User: An arginine, long and positively charged, sits on a strand of the target, amid a patch of loops and short helices. What could a nanobody offer such a surface? The target is a JAB domain-containing protein from Candidatus Woesearchaeota, or possibly one domain of it.

Target sequence: MLKPFSKVVLSSETAEDIAVLAAEAAPREFFSFVGGKVRDGVLRLDGLYYQQYYASEQFATVFHNLPMLNDCQATVHSHPGIARPSAADLHTFGKHGLVHFIIAKPYRIVDLRCFDKQGVPLAFSIERPLRKAY

Starting nanobody: EVQLVESGGGTVQPGGSLRLSCEVSGTTVSKAEVGWDRQAPGKQRELVATINSDGDIDYADSVKGRFAISRDKDKNTVYLEMNNLKPEDTAVYYCDVFSFSGDLTTAEYSWGQGTQVTVSS

Expert: Mutants can be compared one by one with the parent, the best design so far. All structures and outcomes here are predictions, untested by experiment. Numbering runs sequentially along each chain, without an antibody scheme.

User: What do F100H and A107V do in the nanobody's CDR3?

Expert: The starting design has no reliable docked position, so Phe100 and Ala107 have no known partners. The pair is expected to hurt. The mutant is just as hard to place, leaving no contacts to explain why.

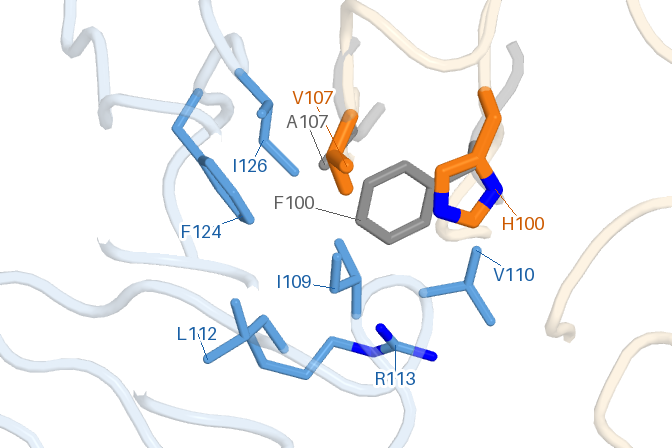
F100H and A107V near target Ile109, Val110 and Phe124, with old side chains gray, new ones orange and target residues blue. These views use one predicted model apiece and draw its polar contacts as dashes; the text counts only contacts that most of the models share.

User: And F98W with S101G, in the same loop?

Expert: Neither Phe98 nor Ser101 has defined contacts. Enlarging the ring while making the loop more flexible is expected to hurt, and the docking stays uncertain.

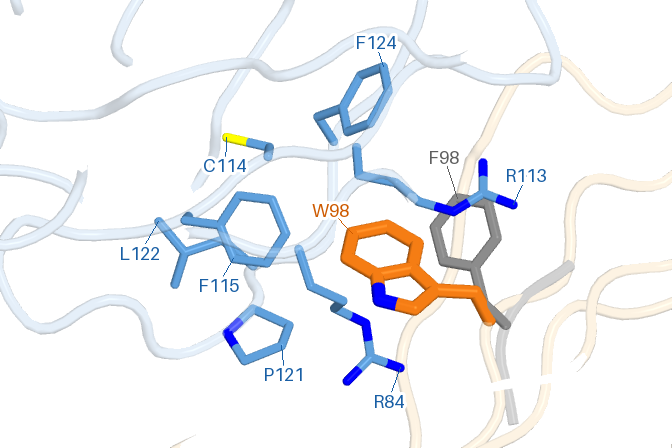
F98W with target Arg84, Arg113 and Phe124.

User: What about two leucines, F100L and T106L?

Expert: They replace an aromatic ring and a small polar side chain, both without known partners. The prediction is that they hurt, with no dependable complex to show why.

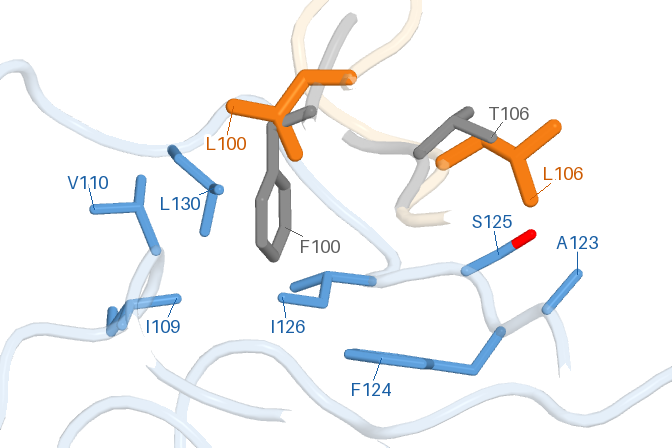
F100L and T106L with target Val110, Phe124 and Ser125.

User: E33K reverses a charge in CDR1. How does it fare?

Expert: Glu33 has no assignable contact in this parent. The reversal is expected to hurt. Lysine might be repelled by target arginines, but without a settled pose that is conjecture.

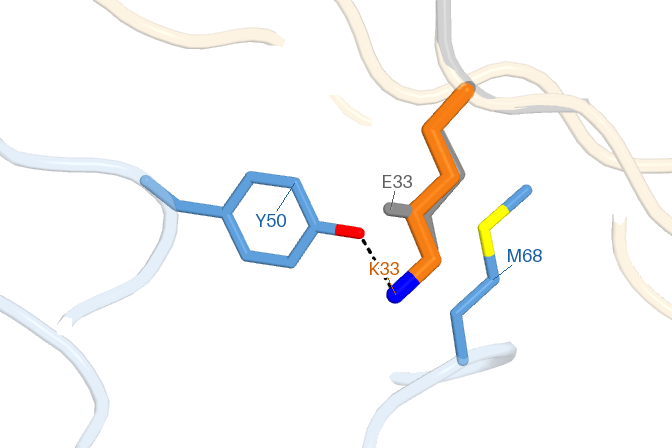
E33K with target Tyr50 and Met68, the old binder laid onto the new pose.

User: Suppose F98W comes with L104R?

Expert: Leu104, like Phe98, lies in CDR3 with its partners unknown. This combination should hurt too. It trades a greasy side chain for a charge, but the docking is too doubtful to blame either mutation.

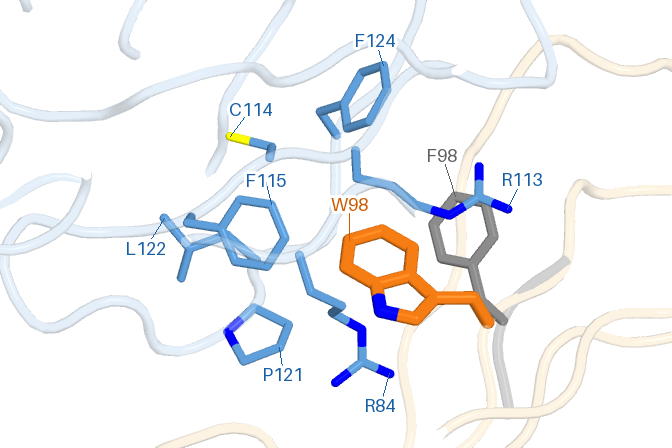
F98W with target Arg113, Pro121 and Leu122.

User: And F98W with T105I?

Expert: Thr105 is another CDR3 residue without established contacts. Again the mutant is expected to hurt, and it finds no clear placement. Trp98 is common to three unfavorable mutants, though it never appears alone.

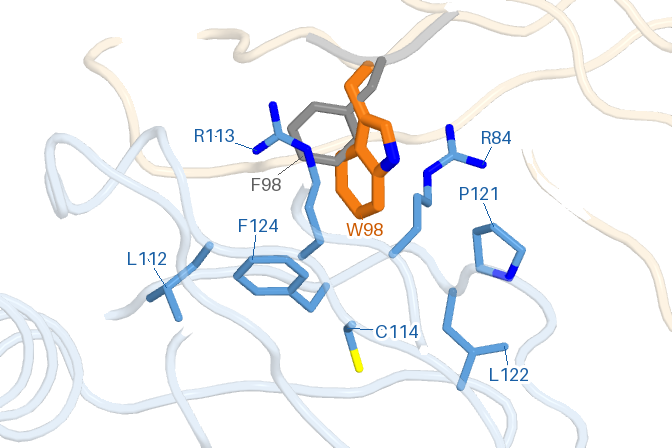
F98W with target Arg84, Leu112 and Arg113.

User: D54E and Y109F are conservative. What happens?

Expert: Asp54 in CDR2 and Tyr109 in CDR3 touch nothing that can be trusted yet. Lengthening the acid and removing the hydroxyl is predicted to hurt, for reasons the unsettled model cannot show.

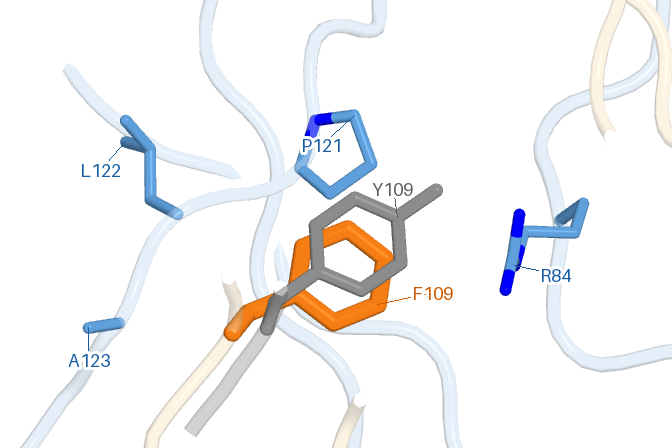
Y109F with target Arg84, Pro121 and Leu122.

User: How about F98L and A107G?

Expert: Both shrink CDR3 residues whose partners remain undefined. They are expected to hurt, and no credible pose emerges. The starting design is still the parent.

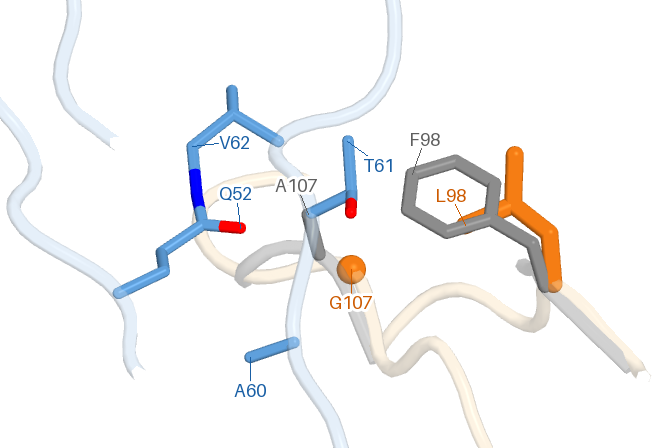
A107G and F98L with target Gln52, Ala60, Thr61 and Val62, the old binder laid onto the new pose.

User: What do D96Y and A107T do?

Expert: Asp96, at the base of CDR3, and Ala107 have no assigned contacts. Together the mutations are expected to help greatly, and this mutant becomes the parent.

The complex now has a defined pose. Tyr96 lies against target Arg84 and hydrogen-bonds to it. Thr107 rests on target Phe124, pairs with it backbone to backbone, and adds another hydrogen bond to that backbone. Threonine suits extended chains and has a hydroxyl that valine and glycine lack, which may help anchor the loop. The credit cannot be split between the two mutations.

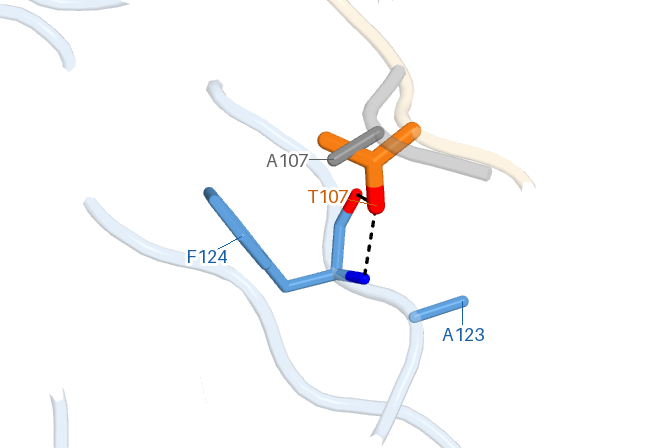
A107T with target Ala123 and Phe124.

User: What does Y109W do on that parent?

Expert: Tyr109 sits against Pro121 and Leu122 in a target loop. Tryptophan here is expected to help a great deal, and it is carried forward.

Trp109 keeps both contacts, reaches target Arg84 and Arg113, and hydrogen-bonds to the backbone of Leu122, although the nanobody's Trp111 loses touch with Pro121. The larger ring probably bridges the loop and the arginines, while its NH provides a hydrogen-bond donor. As a single mutation, it owns the gain.

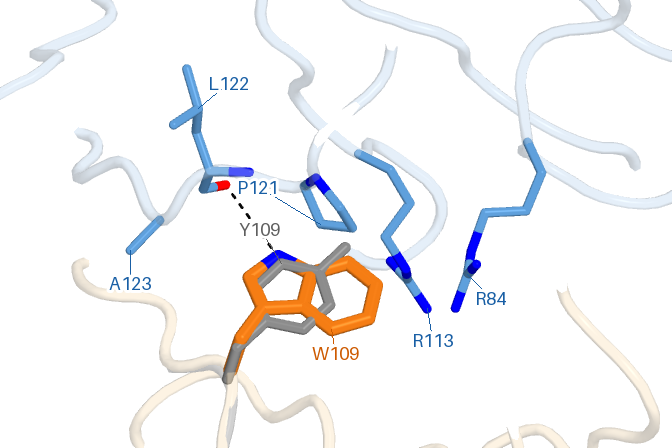
Y109W with target Arg84, Arg113, Pro121 and Leu122.

User: And F100W together with T106Q?

Expert: Phe100 nestles against the target's helical Ile109 and Val110, plus Phe124. Thr106 only grazes Phe124 and Ser125. The pair is expected to help, and both mutations join the parent.

Trp100 retains those contacts, adds target Ile126 and hydrogen-bonds to the backbone of Val110. Gln106 stays as peripheral as threonine was. Fuller coverage of this hydrophobic patch is the likely reason, consistent with the poorer showing of mutants carrying the smaller histidine or leucine, but no mutant isolates Trp100.

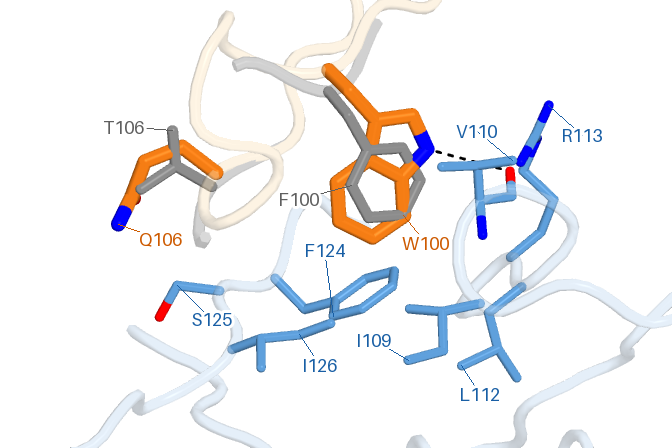
F100W and T106Q with target Ile109, Val110, Phe124, Ser125 and Ile126.

User: F98I keeps that position hydrophobic. What is the result?

Expert: Phe98 leans on target Arg113. Isoleucine is expected to hurt badly, so the parent stands.

Ile98 still touches Arg113, but Trp109 loses its hydrogen bond to Leu122. New contacts, from the nanobody's Ser53 to target Arg108 and from Gln106 to target Ser125, do not compensate. A flat ring probably fits the arginine better than a branched side chain, and may help hold Trp109 in place.

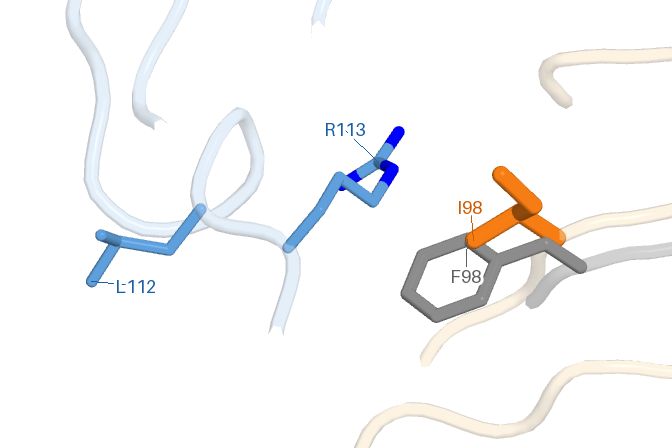
F98I with target Leu112 and Arg113.

User: What if two acids are neutralized, with E33Q and D58L?

Expert: Glu33 forms a salt bridge with target Arg113, and Asp58 in CDR2 touches target Ile82. The predictions expect this to hurt, and neither mutation is kept.

Gln33 manages only a hydrogen bond to Arg113, Leu58 still meets Ile82, and Trp109 slips off Arg84. The lost charge pairing is a plausible cause, in line with E33K, though D58L may contribute.

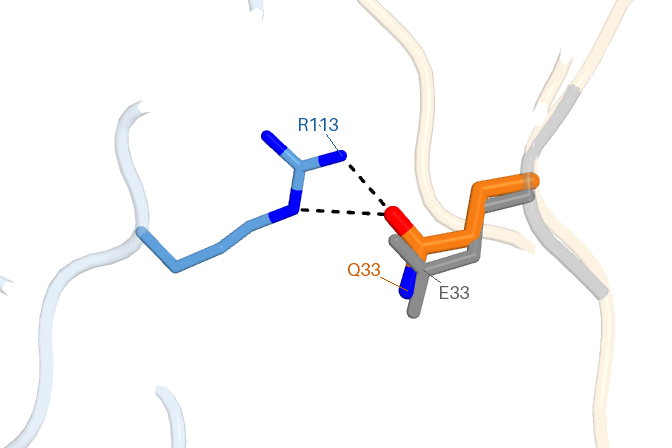
E33Q with target Arg113.

User: What about F98D, which puts an acid by that arginine?

Expert: It removes the Phe98 ring from Arg113, and is expected to hurt severely. The model can no longer place the nanobody with confidence. Apparently a short carboxylate cannot stand in for the ring's shape and surface, even beside a positive charge.

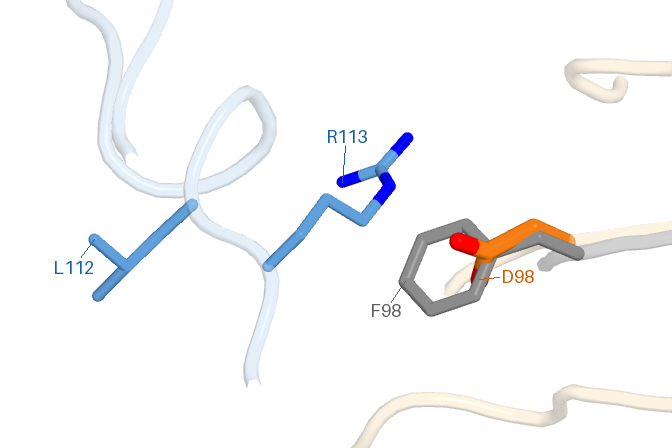
F98D with target Leu112 and Arg113.

User: How do T105L and W109F fare?

Expert: Thr105 pairs its backbone with target Ile126 and touches Arg128. Trp109 spans Arg84, Arg113, Pro121 and Leu122. Replacing both is expected to hurt substantially, and the parent is unchanged.

Leu105 keeps the backbone pairing but loses Arg128, while Phe109 reaches only Pro121. Trp100 also parts from target Ile109, although Gln106 settles closer to Ser125. The smaller ring at 109, unable to donate a hydrogen bond, probably accounts for much of the loss, but T105L is not separated from it.

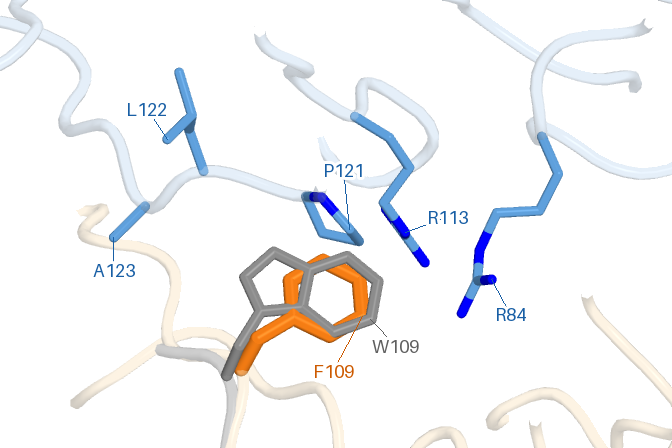
W109F with target Arg84, Arg113, Pro121 and Leu122.

User: And Q106A with W109Y?

Expert: Gln106 just brushes target Phe124 and Ser125, while Trp109 has its four partners and its hydrogen bond. This mutant is expected to hurt considerably and is set aside.

Ala106 brushes the same residues, but Tyr109 retains only Pro121. That points to the loss of tryptophan, in agreement with the earlier gain from Y109W alone.

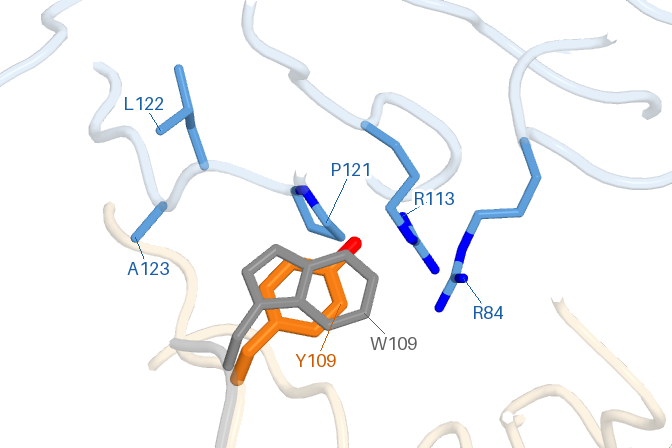
W109Y with target Arg84, Arg113, Pro121 and Leu122.

User: Which design comes out best overall?

Expert: The one carrying D96Y, F100W, T106Q, A107T and Y109W. It has a confidently modelled interface and is predicted to be far better than the start.

Final nanobody: EVQLVESGGGTVQPGGSLRLSCEVSGTTVSKAEVGWDRQAPGKQRELVATINSDGDIDYADSVKGRFAISRDKDKNTVYLEMNNLKPEDTAVYYCYVFSWSGDLTQTEWSWGQGTQVTVSS

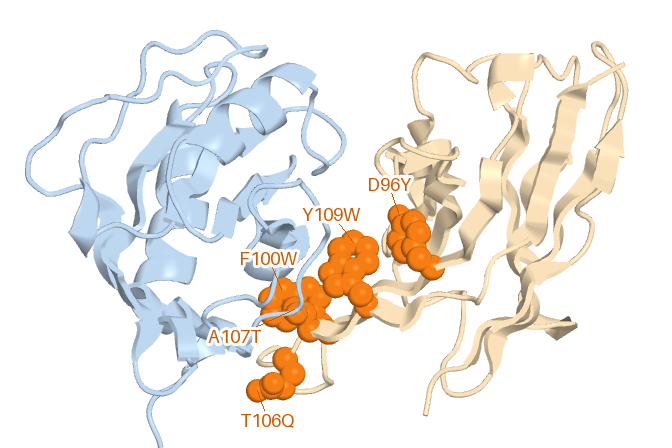
The whole final complex, target pale blue and nanobody pale orange, with side chains that differ from the start as orange spheres.

User: So what does this target want from a binder?

Expert: The predictions favor a CDR3 that pairs backbones with the target, Thr105 with Ile126 and Thr107 with Phe124, and surrounds that pairing with aromatic rings. The clearest preferences are tryptophan at nanobody position 109, bridging the Pro121 loop and two arginines, and phenylalanine at 98 against Arg113. Trp100, supported by Leu104, covers the hydrophobic patch around target Val110. Tyr96 arrives with a large gain, but its Arg84 contact is not evident in the final model, and position 106 looks peripheral.

Around that core, the models pair acids with the target's arginines: Glu33 with Arg113, framework Asp37 with Arg84, and Asp54 with Arg108. The nanobody's Leu47, Thr50 and Asp58 gather around target Ile82. The predictions argue against shrinking the ring at 109, putting a branched or acidic side chain at 98, and giving up the negative charge at 33.